How does an antibody grip a surface crowded with charge? The site considered here, on archaeal 50S ribosomal protein L24, mixes arginine and lysine with acidic residues and small nonpolar patches. Each charged group that a binder covers gives up some of its water and needs something in return.

Target sequence: MRRRKDGRGLPISPPSSSEEGWILKFGSPLSEDLRAKFKRRSVRPTVGDSVRIVRGEFRNIEGKVTKVLPKKGKVNVEGVTREKIKGGTAPAPIDASKVVVTAFNLEDKLRKRKLEGQ

Starting antibody Fv: VH: EVQLVQSGAEVKKPGESLKISCKGSGYTFTKYTIGWVRQMPGKGLEWMGDIEPDDGETTYSEKFKVQVTISADKSISTAYLQWSSLKASDTAMYYCARIDDSNPDNHSYAMDYWGQGTLVTVSS VL: DIVMTQTPLSLSVTPGQPASISCRSSQSLQNHEGNTELHWYLQKPGQSPQLLIYKVSNRASGVPDRFSGSGSGTDFTLKISRVEAEDVGVYYCSQTFVVPDTFGQGTKVEIK

In silico complex, binder last:
Amino acid sequence: MRRRKDGRGLPISPPSSSEEGWILKFGSPLSEDLRAKFKRRSVRPTVGDSVRIVRGEFRNIEGKVTKVLPKKGKVNVEGVTREKIKGGTAPAPIDASKVVVTAFNLEDKLRKRKLEGQ
Amino acid sequence: EVQLVQSGAEVKKPGESLKISCKGSGYTFTKYTIGWVRQMPGKGLEWMGDIEPDDGETTYSEKFKVQVTISADKSISTAYLQWSSLKASDTAMYYCARIDDSNPDNHSYAMDYWGQGTLVTVSS
Amino acid sequence: DIVMTQTPLSLSVTPGQPASISCRSSQSLQNHEGNTELHWYLQKPGQSPQLLIYKVSNRASGVPDRFSGSGSGTDFTLKISRVEAEDVGVYYCSQTFVVPDTFGQGTKVEIK
């Protein structure tokens, strides 16, 4: 009997057939410059990547990714918050497909090698 | 051929509710944001807000945020603009428009196709 | 909110003559990559608005080449090299760079 856990600690039993179709997509398009330089159309975003939001109320805001939420398919972006009723602010997560990566964080050598070479 | 077809003219009294529609055809409806624009008699254009039909996410002009509700039913390729209680000052022409935002690396956000408009008249 | 100011508000033109409409924004419409979300629309009498120019200088499909747009930062211009009778109507500039989207007041173009 196979069991998987979701990211929230609860065990999840996969469906009996067609189980492979449940994989979440998580990717952000690249800017035109990055597409030309790295020969890719999209990337899995990481913390520290520079992005521009291209849809919704926060469109045209630019900033760095501060957090990645892969199970939700979302990212937090620097300066993108909503006010709470009790005062203060909370991050407003943005769907990864609604941000364009404009610069990579290449501090991780393995990521750098994968993006530049293969 | 891309078309946006709006519901017909409305004559209403203050305090009544109203929901007007905008049906898109000739393109993949869920790939484009739909915006709503008001034109008061003899006046210019005012952006009211928009909706992404795929996930229902809305953005409102602060002026209109408590005045109207924007919604969509993607199963019938239709966006809506709705008032719970009309005022005489809501008398205007209302346009829907498609926003050119389907390509994330070359989007303009311009309103490239417009509906024919829905005239709403609110009077005693 | 970004205020869009058009001048003139009304323009009477002899057919075949050029026309020029200015649009000024209260703050820059240009991002760090040079993208500028400034658009022009024409509303002919009794019709819906139609897109003429997007992103400053790009003509929409089917728009004749006598229409051209230019400008940067806060100052933008729409030019019609030879005004024709079908060009009569109200011209609006619009910005979509900062929410809320805003329009200029409109410039009414007439044939005299």

All structures here are computed models, and the binding outcomes are predictions drawn from them, not measurements. H: and L: mark the antibody's heavy and light chains, each numbered sequentially, while target residues have no prefix.

In the starting model, H:Glu52 and H:Asp101 form salt bridges with Arg55, H:Glu52 and H:Asp55 with Lys98, and L:Asp101 with Arg59. This antibody is the first baseline, the best design so far, from which each new design is made and against which it is judged.

## Design 1: H:H107W

H:H107W, in CDR-H3, is predicted to destabilize the complex. The histidine rests against Val54, whereas the tryptophan variant cannot be placed reliably. The larger ring may not fit here.

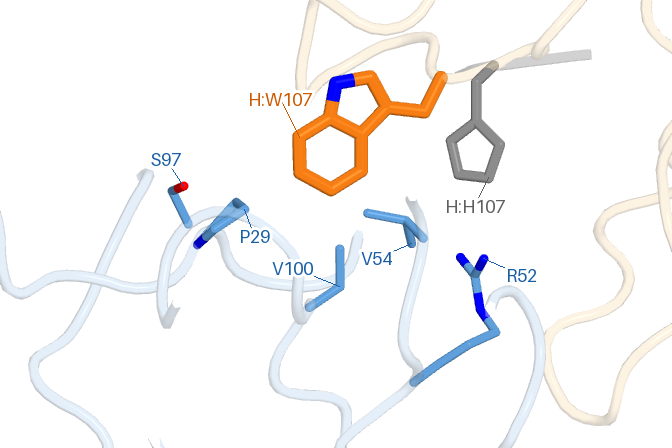
H:H107W near Arg52 and Val54, with the old side chain gray, the new one orange and target residues blue. Dashes in these pictures mark polar contacts in a single prediction; only those that persist from model to model count as bonds in the text.

## Design 2: H:K31Y and H:S102Q

With H:K31Y in CDR-H1 and H:S102Q in CDR-H3, computed binding goes down. In the baseline, the backbone of H:Lys31 hydrogen-bonds to Arg55, which H:Ser102 only grazes. Bulkier residues might crowd that arginine, but the new model is too uncertain to tell.

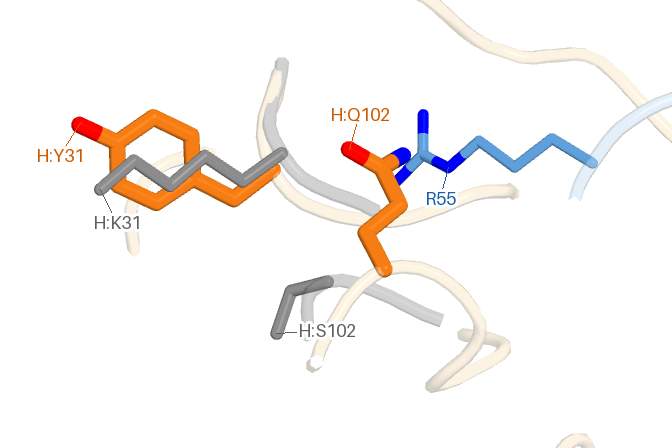
H:K31Y and H:S102Q beside Arg55, with the variant overlaid on the baseline pose.

## Design 3: H:Y32G and H:D55Y

Combining H:Y32G in CDR-H1 with H:D55Y in CDR-H2 lowers computed binding. H:Tyr32 only brushes Arg55, while H:Asp55 makes a salt bridge to Lys98 that tyrosine cannot. No dependable structure emerges, so the lost charge and a loop loosened by glycine are both possible causes.

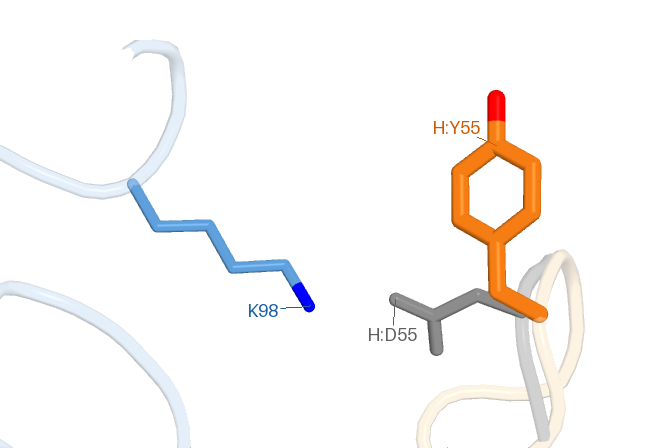
H:D55Y beside Lys98, with the variant overlaid on the baseline pose.

## Design 4: H:Y109D and L:E33Q

H:Y109D in CDR-H3 and L:E33Q in CDR-L1 are together predicted to destabilize the complex. H:Tyr109 lies against Arg59 and hydrogen-bonds to the Val54 backbone, and L:Glu33 pairs with Arg52. The variant's placement is unresolved, but giving up both a ring and a salt bridge is plausibly costly.

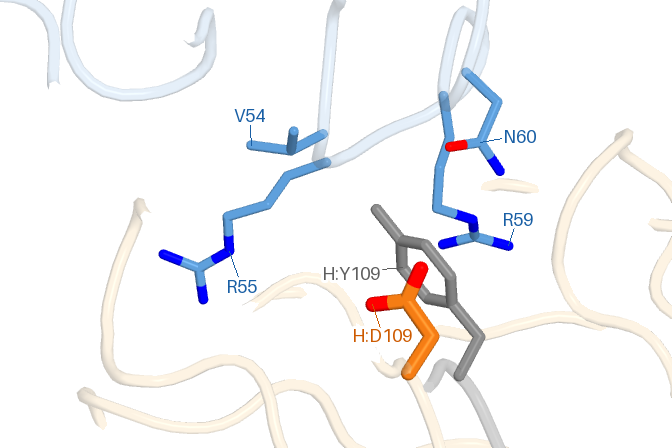
H:Y109D among Val54, Arg55, Arg59 and Asn60.

## Design 5: H:E52A and L:E33D

Computed binding falls with H:E52A in CDR-H2 and L:E33D. Alanine removes the carboxylate that links Arg55 and Lys98, while aspartate keeps the charge facing Arg52. That makes alanine the likelier cause, though there is no trustworthy geometry to check.

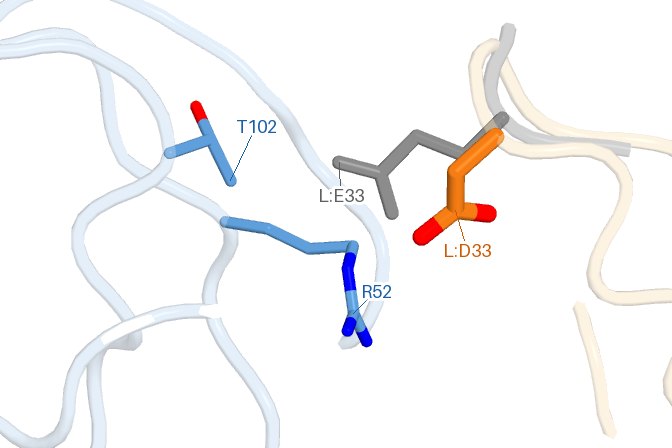
L:E33D near Arg52 and Thr102.

## Design 6: H:E57N

H:E57N, in CDR-H2, is predicted to stabilize the complex greatly. The glutamate only skims Lys98, and the asparagine touches Gly56 and Lys98 just as lightly. Elsewhere, H:Tyr109 gains a hydrogen bond to Arg59.

These contacts hardly explain so large a gain. One possibility is that a neutral amide eases repulsion in a loop that already carries several acids and lies near the target's own Glu57. This design becomes the baseline.

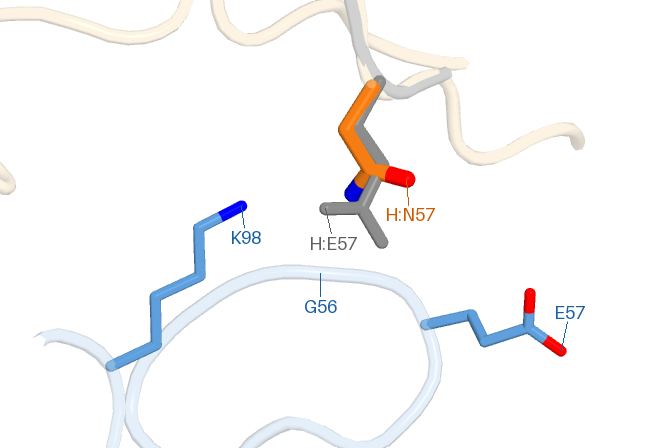
H:E57N beside the target's Gly56, Glu57 and Lys98.

## Design 7: H:E52M and H:D105Q

Pairing H:E52M with H:D105Q in CDR-H3 sends computed binding down. Methionine still leans on Arg55 but loses the salt bridges to it and to Lys98. Glutamine trades the aspartate's salt bridge with Arg35 for hydrogen bonds to Arg35 and the Leu30 backbone. The neutral contacts apparently fail to repay the lost charge pairs.

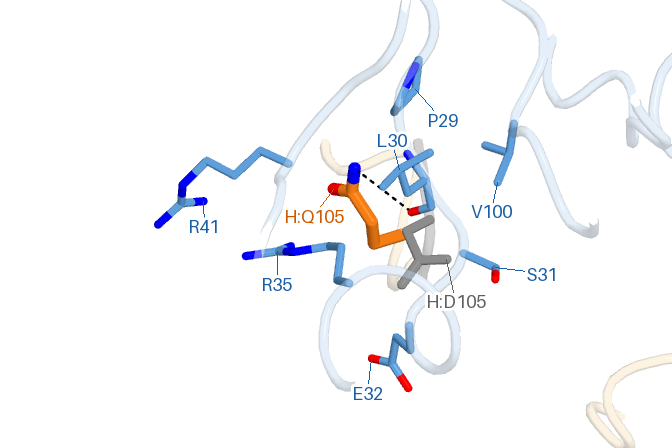
H:D105Q near Leu30, Glu32 and Arg35.

## Design 8: H:Y109Q and L:E33Q

H:Y109Q with L:E33Q is predicted to destabilize the complex severely. H:Gln109 still touches Arg59 and hydrogen-bonds to the Val54 backbone, but lacks tyrosine's broad face and its hydrogen bond to Arg59. L:Gln33 rests on Thr102, with no salt bridge to Arg52. The H:Glu52 salt bridge to Arg55 and the L:Glu37 hydrogen bond to Asn60 also disappear, suggesting a wider disturbance.

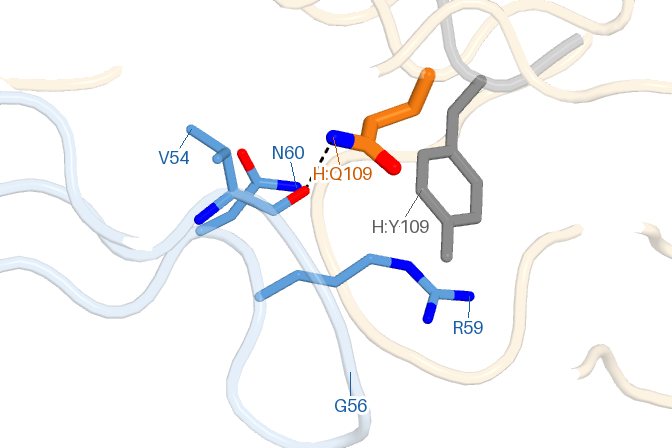
H:Y109Q among Val54, Gly56, Arg59 and Asn60.

## Design 9: H:P104Y and H:D105E

The neighboring CDR-H3 mutations H:P104Y and H:D105E reduce computed binding. Proline's contact with Pro29 gives way to tyrosine's with Val100, and the longer acid forms salt bridges with Arg41 as well as Arg35. Added charge pairing is not enough here, perhaps because the loop loses proline's stiffness.

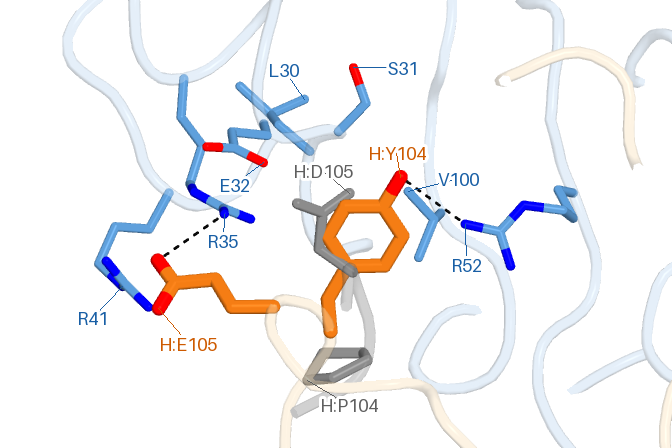
H:P104Y and H:D105E near Arg35, Arg41 and Val100, with the baseline overlaid on the new pose.

## Design 10: H:K31D and H:P104V

Computed binding drops sharply with H:K31D and H:P104V. The backbone hydrogen bond at H:31 switches from Arg55 to Lys5, valine keeps proline's contact with Pro29, and H:Tyr109 loses its hydrogen bond to Arg59. The loops may have shifted, but the contacts leave the size of the drop unexplained.

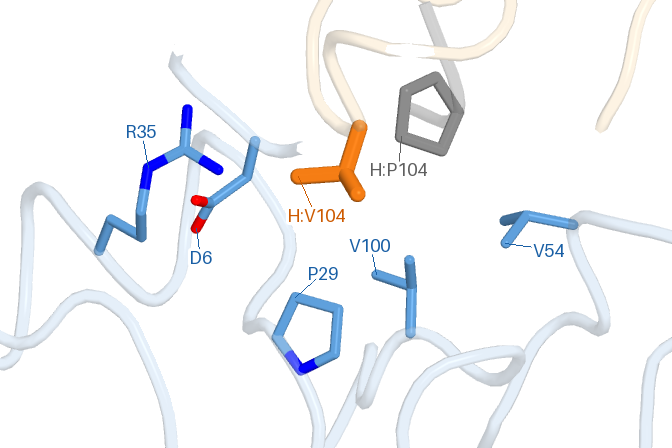
H:P104V near Pro29, Val54 and Val100.

## Design 11: H:D105V and L:V98R

With H:D105V and the CDR-L3 mutation L:V98R, computed binding goes up. H:Val105 keeps the aspartate's packing against Ser31, Glu32 and Arg35. It gives up the Arg35 salt bridge and a hydrogen bond to the Glu32 backbone, but no longer puts a negative charge beside Glu32.

L:Val98 has no steady partner, whereas the arginine reaches Ile61 and hydrogen-bonds to the Asn60 backbone. Relief of repulsion, longer reach or both could account for the gain. Both mutations enter the baseline.

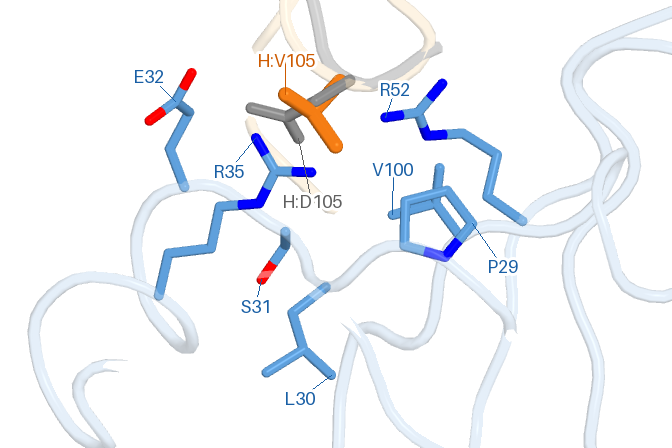
H:D105V beside Ser31, Glu32 and Arg35.

## Design 12: H:V105D and L:V99A

H:V105D, together with L:V99A in CDR-L3, is predicted to destabilize the complex strongly. The aspartate recovers its salt bridge with Arg35, but alanine scarcely reaches Glu57 and Arg59, which L:Val99 sits against. Lost packing probably matters, although the returning charge may contribute too.

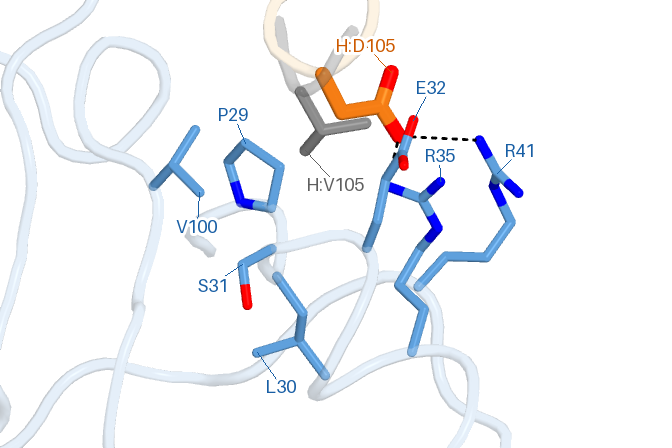
H:V105D near Ser31, Glu32 and Arg35.

## Design 13: H:H107P and L:E37Y

H:H107P and the CDR-L1 mutation L:E37Y are jointly predicted to stabilize the complex. Proline keeps histidine's contact with Val54, and tyrosine lies against Asn60 where glutamate makes a hydrogen bond. The H:Val105 backbone gains a hydrogen bond to Arg52, while that residue leaves Arg35 and H:Pro104 leaves Pro29.

Proline may favor a useful loop shape, and tyrosine may be cheaper to bury than an acid, but their effects cannot be separated. The pair is carried forward as the new baseline.

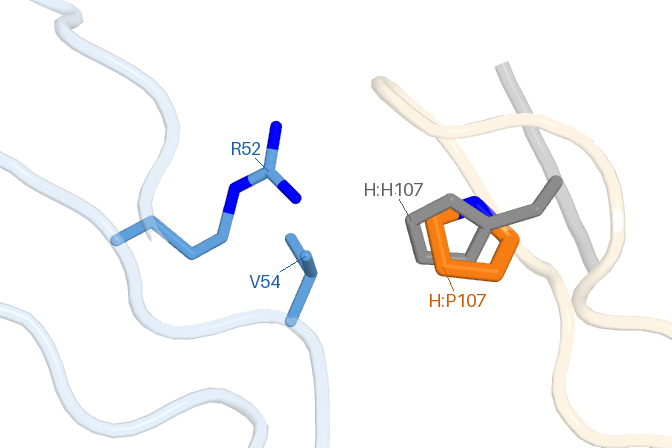
H:H107P beside Arg52 and Val54.

## Design 14: H:V105I and L:E33D

H:V105I with L:E33D leaves computed binding about level. Isoleucine adds contacts with Glu32, Arg35 and Val100, and aspartate keeps the Arg52 salt bridge without sitting close to Glu62. However, H:Pro107 slips off Val54 and the L:His32 backbone loses its hydrogen bond to Glu62. Gains and losses seem to cancel, and the baseline stays.

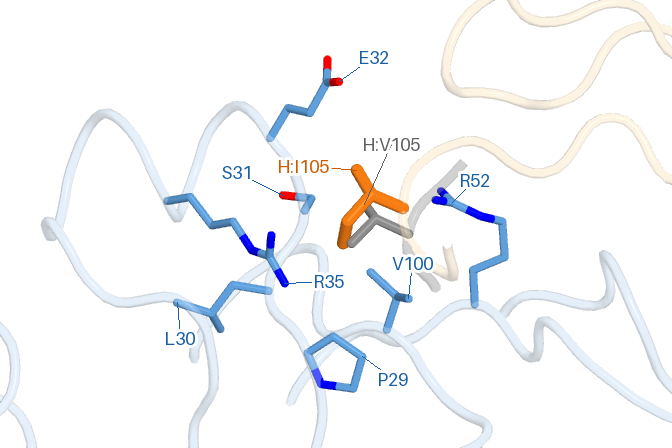
H:V105I among Ser31, Glu32, Arg35, Arg52 and Val100.

## Design 15: H:Y109F

Computed binding is essentially unchanged by H:Y109F. Phenylalanine loses the hydrogen bond to the Val54 backbone, but still lies against Val54 and Arg59 and also meets Asn60. This suggests that the ring matters more than its hydroxyl. The baseline keeps tyrosine.

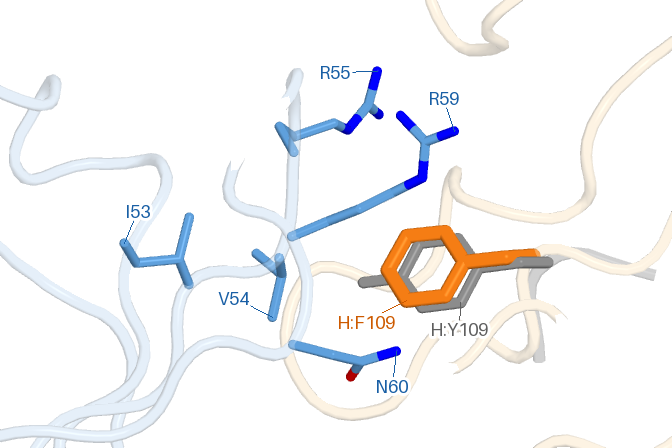
H:Y109F among Val54, Arg59 and Asn60.

## Design 16: L:Y37N and L:R98Y

L:Y37N plus L:R98Y is predicted to destabilize the complex. Asparagine hardly reaches Asn60, where L:Tyr37 makes steady contact. L:Tyr98 touches Asn60 but loses arginine's hydrogen bond to that residue's backbone and its contact with Ile61. A looser hold on this stretch is a likely cause.

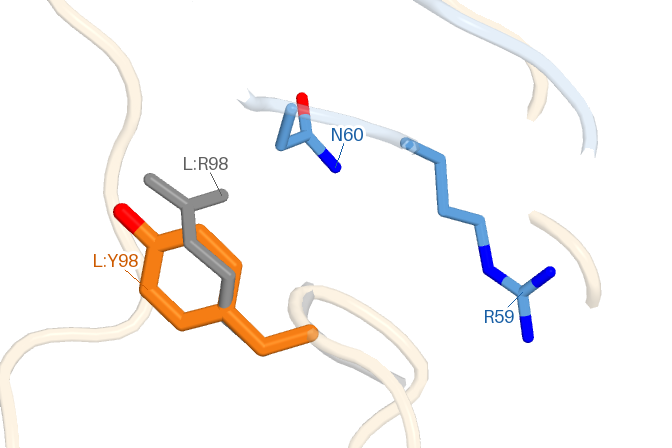
L:R98Y near Arg59 and Asn60, with the baseline overlaid on the new pose.

## What this target wants

Design 13 is the best overall, with computed binding far above the start. It carries H:E57N, H:D105V, H:H107P, L:E37Y and L:V98R.

Final sequence: VH: EVQLVQSGAEVKKPGESLKISCKGSGYTFTKYTIGWVRQMPGKGLEWMGDIEPDDGNTTYSEKFKVQVTISADKSISTAYLQWSSLKASDTAMYYCARIDDSNPVNPSYAMDYWGQGTLVTVSS VL: DIVMTQTPLSLSVTPGQPASISCRSSQSLQNHEGNTYLHWYLQKPGQSPQLLIYKVSNRASGVPDRFSGSGSGTDFTLKISRVEAEDVGVYYCSQTFRVPDTFGQGTKVEIK

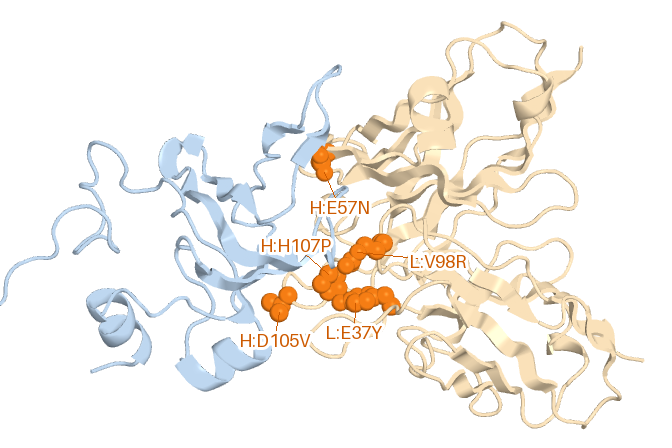
The final complex, with the target pale blue, the binder pale orange and side chains that differ from the start as orange spheres.

The predictions favor acids that pair directly with the site's basic residues: H:Glu52, H:Asp55 and H:Asp101 around Arg55 and Lys98, H:Asp50 and L:Asp101 at Arg59, and glutamate or aspartate at L:33 for Arg52. Elsewhere they lean toward neutral residues, most clearly asparagine at H:57, and accept tyrosine or phenylalanine at H:109 against Val54 and Arg59.

On the less direct evidence of paired mutations, they favor valine or isoleucine at H:105, proline at H:104 and H:107, and side chains that reach the stretch from Glu57 to Ile61: tyrosine at L:37, arginine at L:98 and valine at L:99. They argue against neutralizing the acids that hold Arg52, Arg55 and Lys98, putting tryptophan at H:107, removing the ring at H:109, or trimming the light chain's packing side chains.